# Fitting a minibinder to the aromatic and charged surface of a DUF1795 protein

Tryptophan and tyrosine rings sit among arginines and glutamates at this site on a DUF1795 domain-containing protein from Burkholderiales. A binder must cover the rings while offering partners to the charged groups, which are costly to strip of water.

Target sequence: MAIIQLGSESEYIRITLRSPYNTEGWCRAKVDIALPCFSGHIEPWLEAGDIERFAAELQQVHELLKGEAKLLPREEQFTLHVQAGIGGHITICGVAWSGATYGDKLQFSLELDQSYLRTTLSQLASAASPK

Starting minibinder, 90 residues: QFRPVSEEHLRDQLQNVAKFLKIKGFKDLVLDDEILDGMVKKLKKLLVEPLSAREVKRLIKSIIKKAKGKALTPEDLYENYKEFVEELNQ

In silico complex, binder last:
């Protein structure tokens, strides 16, 4: 089980990879979203390539303090777009659907200081490694 | 294309497609567990990977167009899904 968190203790997106990737390369993840006025959870399917690409892109955002990183699973039930702003500010925009791109939709954003990315990157690196 | 879909994953995708069709007005479409499990076993033989978000949207549009305002049965859903997957595999 691997946990990847973007945000603070009170305002976050938390991705939990509850099991190893299956032989087809898929994991049924749990995503918890906690915002000041809204919260929710969904269980999207993710593949290791989604995590690896997001990790690599987010590493570049953290190192350069510019650019963007995207989590774009094939079914798009959960998507994230992380963008560097001015002064070390990081904006995270995301979309979560109750079913893969159908049903209830939560579109959200939160802002972080770039210093929060260090922990997230460590968690992503651990989650992307073969076990 | 080289990663076969698990029965659990395909089942979830079929449920999502059915839910979307109900939102689009096909309220009488009923997939109980027995019907759904049967569809999963048949479609798994044809699928190489789960459908993408774009592919699901195209499938839904095709189903709605072919229905021409008539109610959908589980058999209609299966046949449309099967035909769509067969076209993708070419």

Every structure and outcome here is computed, and none is measured. Each mutant is built from the running best and compared with it. Residues belong to the binder unless marked as the target's.

At the start, helix 1 meets target W26, R28, W45 and E75. Helix 3 and the preceding loop engage target R74, while F20 and V56 lie against target Y102.

## S6A, E8D and N16T

If I had to sum up the prediction for S6A, E8D and N16T, it'd be much worse. No reliable complex emerges. E8 in helix 1 rests against target W45, while S6 and N16 are peripheral. Shortening E8 might matter, but these contacts hardly explain so large a loss.

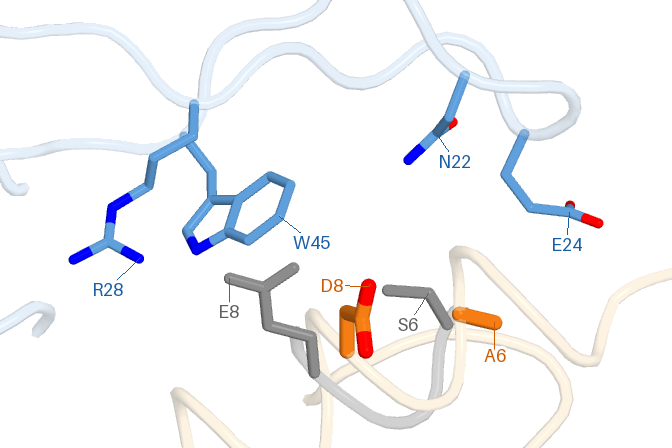
S6A and E8D, old side chains gray and new ones orange, with target N22, E24, R28 and W45 in blue. In every panel, a dashed line is a polar contact in that particular model; some don't hold up in repeat predictions, and the text doesn't count them.

## P4N

Taken alone, P4N may well bind more tightly than the running best, by prediction, and it is carried forward. The loop proline lies against target E24. Asparagine instead hydrogen-bonds to target E47 and, through the backbone, to target W26. Its side-chain amide and backbone NH, both absent in proline, probably suit this polar edge.

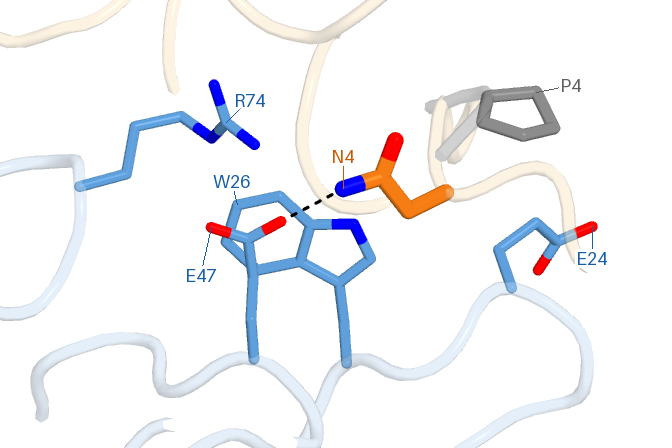
P4N near target E24, W26, E47 and R74, with the old binder laid onto the new pose.

## N4P, D28E and A53P

The way I see it, N4P, D28E and A53P are a large predicted loss for binding. The model finds no dependable placement. N4P restores a tolerated residue, and D28 has no lasting contact. Suspicion falls on A53 in helix 3, whose backbone hydrogen-bonds to that of target R74, a pairing proline could disrupt.

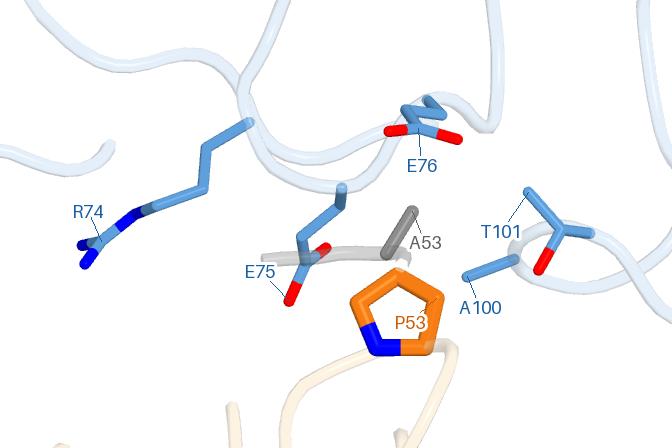
A53P beside target R74, E75, E76, A100 and T101.

## P50Y

When P50Y is applied, binding is expected to weaken. Tyrosine keeps this loop position's contact with target W26 and backbone bond to target R74, but loses proline's packing against that arginine. S6 also leaves target E24 and W26. Perhaps the compact, rigid proline shapes the loop better.

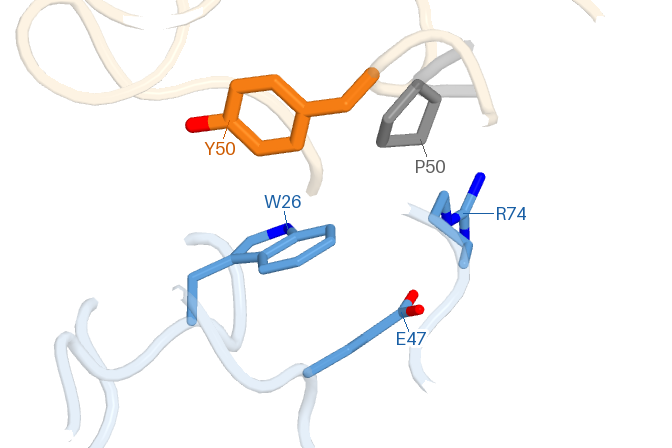
P50Y beside target W26, E47 and R74.

## V5P, E8D and F20Y

After V5P, E8D and F20Y, the binder likely binds more loosely in the model. D8 and Y20 still meet target W45 and Y102, and P5 reaches target N22. However, the backbone bonds from N4 to target W26 and P50 to target R74 disappear, possibly because the new proline redirects the N-terminal loop.

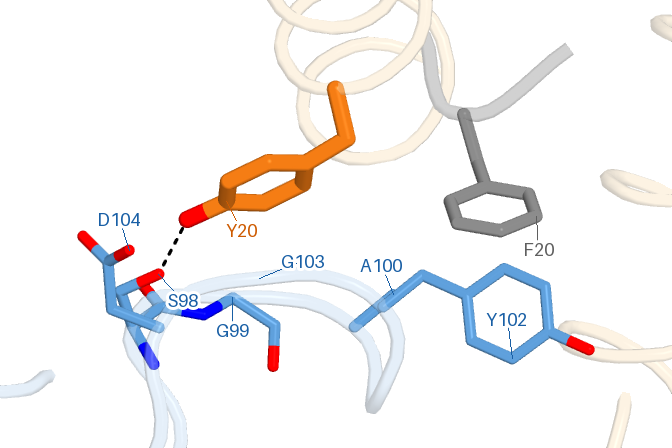
F20Y beside target S98, G99, A100 and Y102.

## S6E, N16T and E49R

In predicted binding, S6E, N16T and E49R make the binder inferior to the running best. E6 brings negative charge near target E24, and R49 turns a salt bridge with target R74 into a meeting of positive charges. T16 only brushes target A100. The pose shifts, plausibly through repulsion at both loop positions.

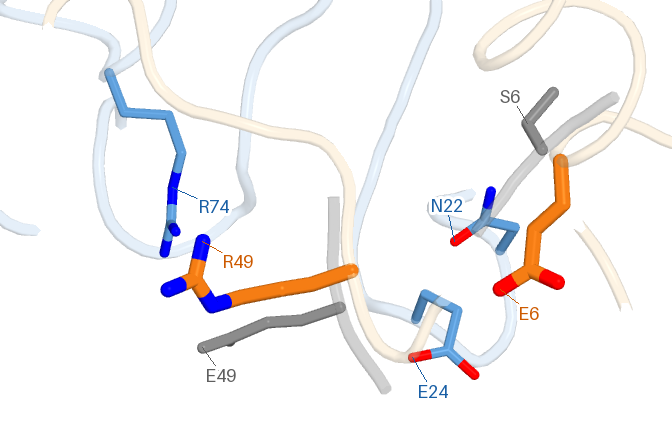
S6E and E49R near target N22, E24 and R74, with the old binder laid onto the new pose.

## F2W, R3E, N4S and L51S

My summary of the prediction for F2W, R3E, N4S and L51S is far worse. The complex becomes too uncertain to read. F2 normally covers target T23 to G25, beside N4's hydrogen bonds, while L51 is marginal. Remodelling this segment, including a new acid near target E24, may unseat it.

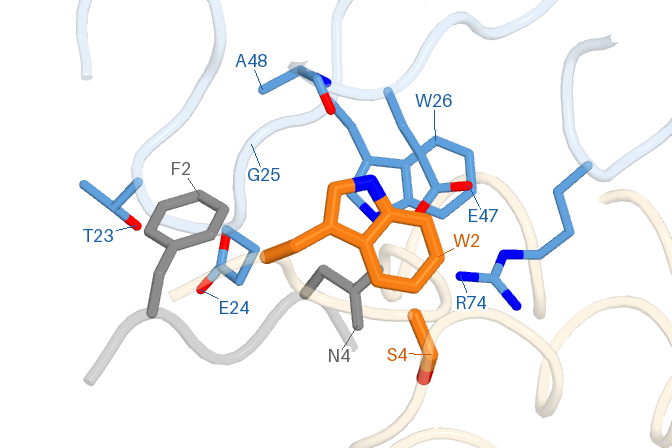
N4S and F2W near target T23, E24, W26 and E47, laid onto the earlier design's pose.

## E8Q, E49L, A53V and K57I

The mutant with E8Q, E49L, A53V and K57I is predicted to bind much less tightly. It has no trustworthy pose. Leucine cannot keep E49's salt bridge, and branched valine may crowd the backbone pairing with target R74. The residues meeting target W45 and T101 change too, so the blame cannot be assigned.

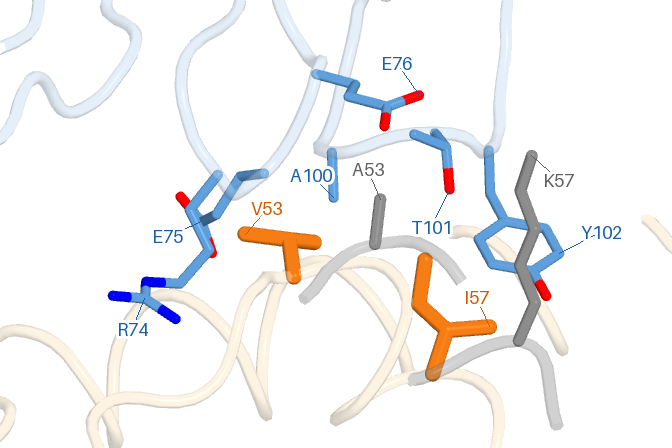
A53V and K57I near target R74, E75, T101 and Y102, laid onto the earlier design's pose.

## S52L

As I read it, S52L is a predicted loss for binding. Serine only grazes target R74, whereas leucine lies against it. Yet P50's backbone bond to that arginine goes, as does the packing of H9 and A53 against target E75. Extra bulk in this loop seems to cost its neighbours more than it adds.

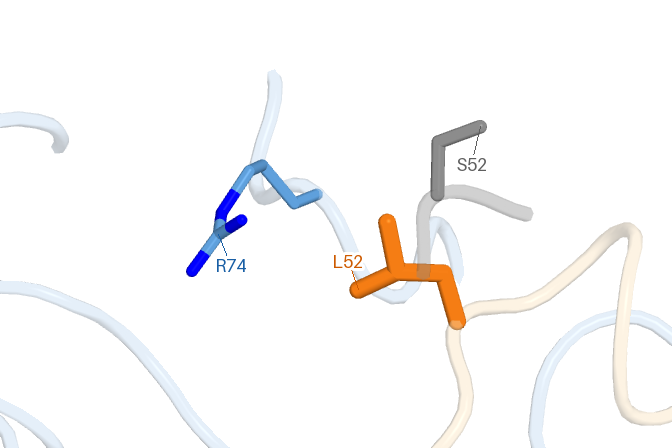
S52L beside target R74.

## F2H, S6G, L51F and A53L

With F2H, S6G, L51F and A53L, modelled binding weakens sharply. No convincing complex forms. Leucine may be too large where A53 nestles against target E75 and E76. The substitutions at F2 and S6 also alter the loop covering target E24, offering another explanation.

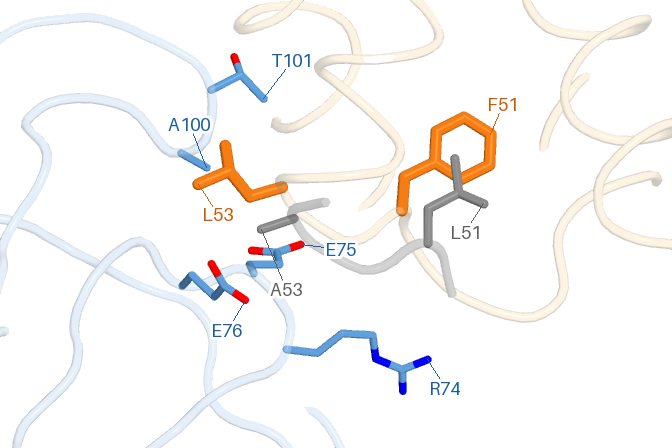
A53L and L51F near target R74, E75, E76 and T101.

## F2R, N16D, F20K and A53M

After F2R, N16D, F20K and A53M, the binder is expected to bind far more loosely. Its placement is unresolved. Positive charges replace the rings facing target T23 to G25 and target Y102, and position 53 grows again. Either lost nonpolar contact or crowding could be responsible.

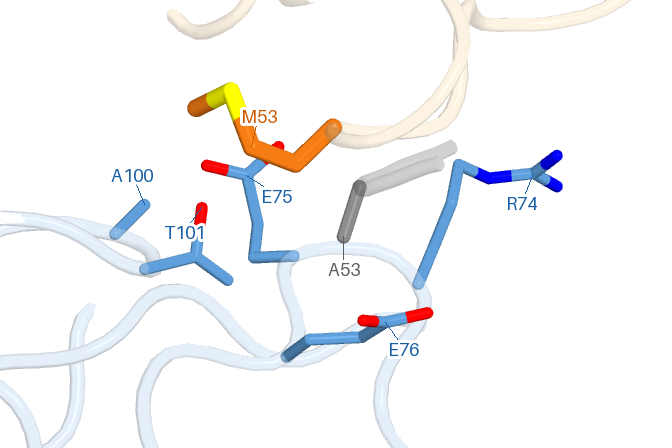
A53M beside target R74, E75, E76, A100 and T101.

## S6N, D12S and L51I

For predicted binding, S6N, D12S and L51I leave the binder inferior to the running best. N6 adds hydrogen bonds to target N22 and E24, and I51 makes no lasting contact. S12 in helix 1 still hydrogen-bonds to target W45 but gives up the salt bridge with target R28. That loss, along with P50's backbone bond, may outweigh the gains.

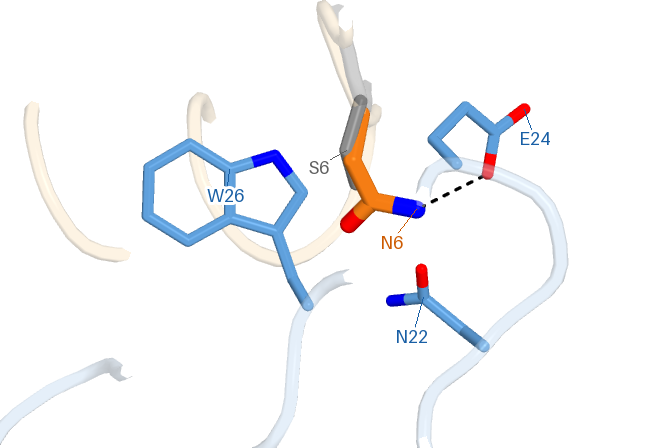
S6N beside target N22, E24 and W26.

## F2L, H9R, P50K and A53V

If I had to sum up the forecast for F2L, H9R, P50K and A53V, it'd be much worse. The model cannot settle on a complex. H9 fits against target W26 and W45 while hydrogen-bonding to target E75, a role a long arginine may fill poorly. K50 also introduces positive charge near target R74.

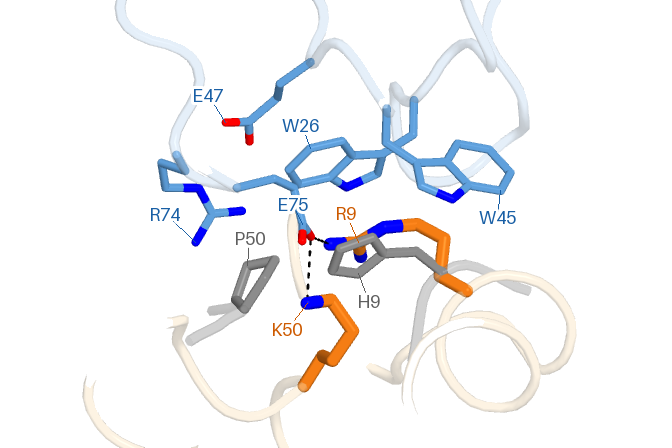
H9R and P50K near target W26, W45, E47, R74 and E75.

## A53G, E79N and Y81F

The mutant with A53G, E79N and Y81F is predicted to bind more tightly, and becomes the running best. Glycine keeps the backbone pairing with target R74 and trades alanine's packing for a backbone bond to target T101. Positions 79 and 81 in helix 4 make no lasting target contact, but could act through the fold, so glycine cannot take sole credit.

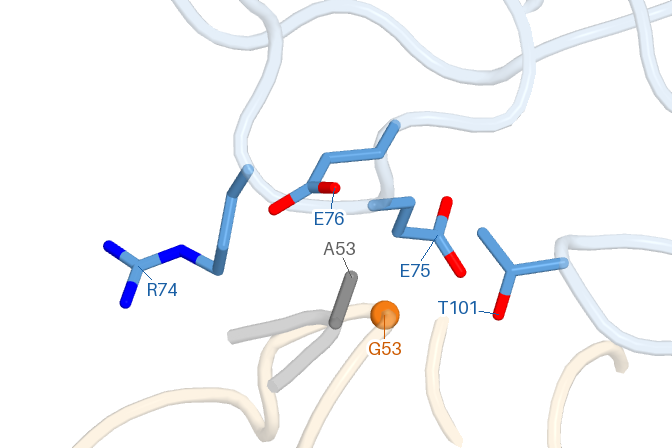
A53G beside target R74, E75, E76 and T101.

## N4L, P50A and I60R

The way I see it, N4L, P50A and I60R are a large modelled loss. L4 forfeits the hydrogen bonds to target W26 and E47, and A50 no longer packs against target R74. In helix 3, R60 swaps nonpolar contact with target Y102 for bonds to the backbone of target A100 and T101, apparently too little compensation.

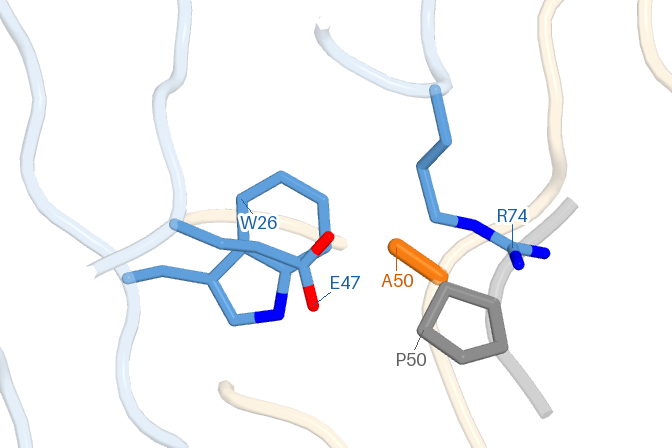
P50A beside target W26, E47 and R74.

## F20A, D32T, K44R and G53A

When F20A, D32T, K44R and G53A are applied, predicted binding strengthens, and all are carried forward. A20 still touches target Y102, so no ring is required there. A53 keeps its backbone pairing and exchanges the bond to target T101 for contact with target E76. Neither T32 nor R44 holds the target.

N4's hydrogen bonds vanish, but E49 and S52 now lie against target R74, and P50 against target E75. This closer fit may explain the gain, though no substitution is isolated.

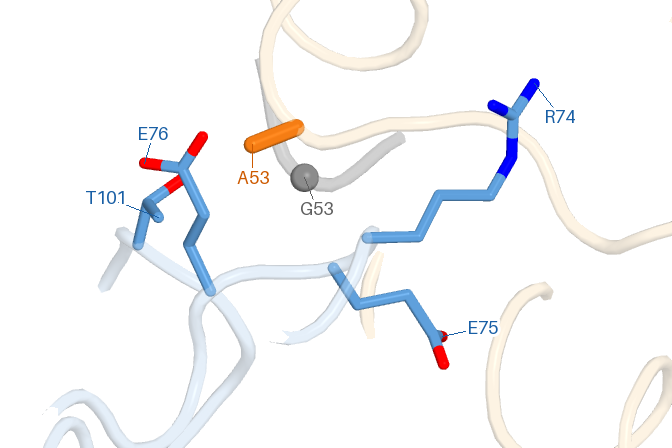
G53A beside target R74, E75, E76 and T101.

## D12L, P50R, L51Y and E55D

After D12L, P50R, L51Y and E55D, the binder likely binds far more loosely in the model. No credible pose remains. Leucine cannot reproduce D12's bonds to target R28 and W45. Target R74 may suffer too, with a new positive neighbour at 50 and a shorter salt-bridge partner at 55.

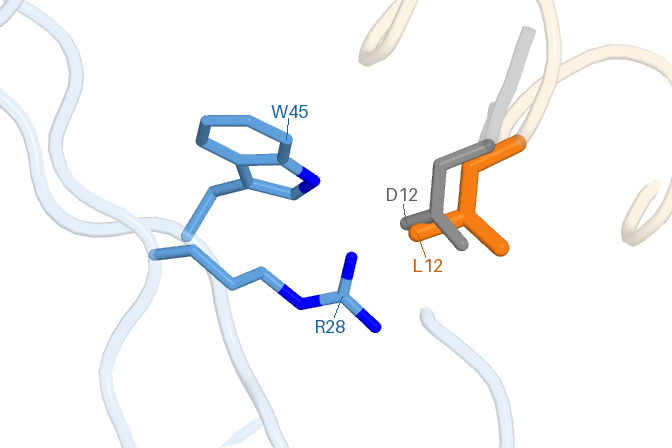
D12L beside target R28 and W45.

## K24E

In terms of predicted binding, K24E puts the binder on par with the running best, which is retained. Lysine and glutamate at this helix 1 position both just skim target Y102. Charge probably matters little at so peripheral a contact.

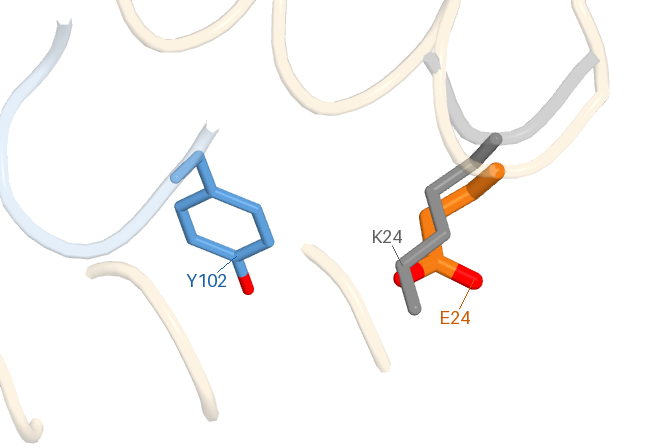
K24E near target Y102.

## E8F, L51M and A53S

Summed up, the prediction for E8F, L51M and A53S is far worse. The binder finds no reliable seat. F8 might crowd target W45, and S53 puts a hydroxyl where a methyl meets target E76. L51 is marginal, and the contacts do not settle the cause.

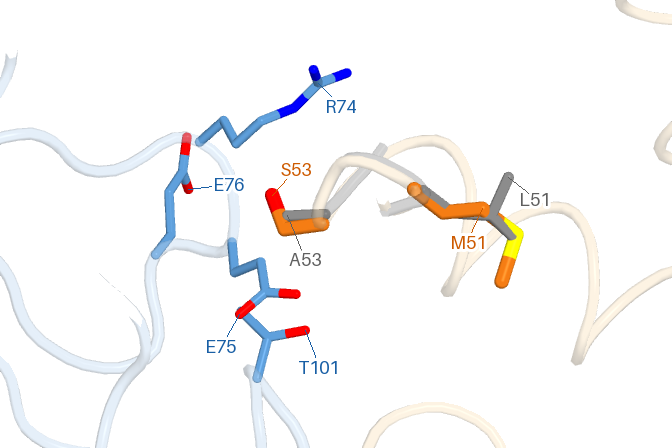
A53S and L51M near target R74, E75, E76 and T101.

## What this target wants

The best design overall carries P4N, F20A, D32T, K44R, E79N and Y81F. It has a confidently modelled interface and is predicted to bind far better than the start.

Final sequence: QFRNVSEEHLRDQLQNVAKALKIKGFKDLVLTDEILDGMVKKLRKLLVEPLSAREVKRLIKSIIKKAKGKALTPEDLYNNFKEFVEELNQ

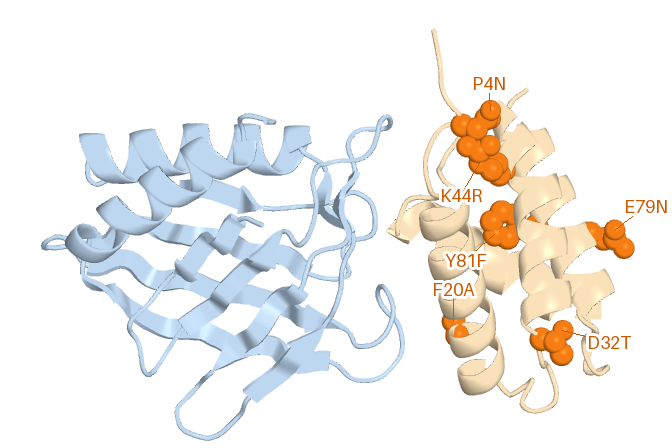
The final complex, target pale blue and binder pale orange, with side chains that differ from the start as orange spheres.

In helix 1, the predictions favor E8 against target W45, histidine at 9 between the target's tryptophans, and aspartate at 12 for target R28. H9 and Q13 supply hydrogen bonds to target E75. Target Y102 is covered by A20, I23, I60 and K57, largely nonpolar contact. Asparagine at loop position 4 helps when introduced, although its bonds do not persist.

Around target R74, the predictions favor acids at 49 and 55, proline at 50, a small serine at 52, and alanine or glycine at 53 with its backbone pairing intact. They discourage bulk at 50 and 52, lost salt bridges, and like charges near target R74 or E24. Every mutant with anything larger than alanine at 53 loses its modelled pose, though always alongside other substitutions, so avoiding such residues remains an inference.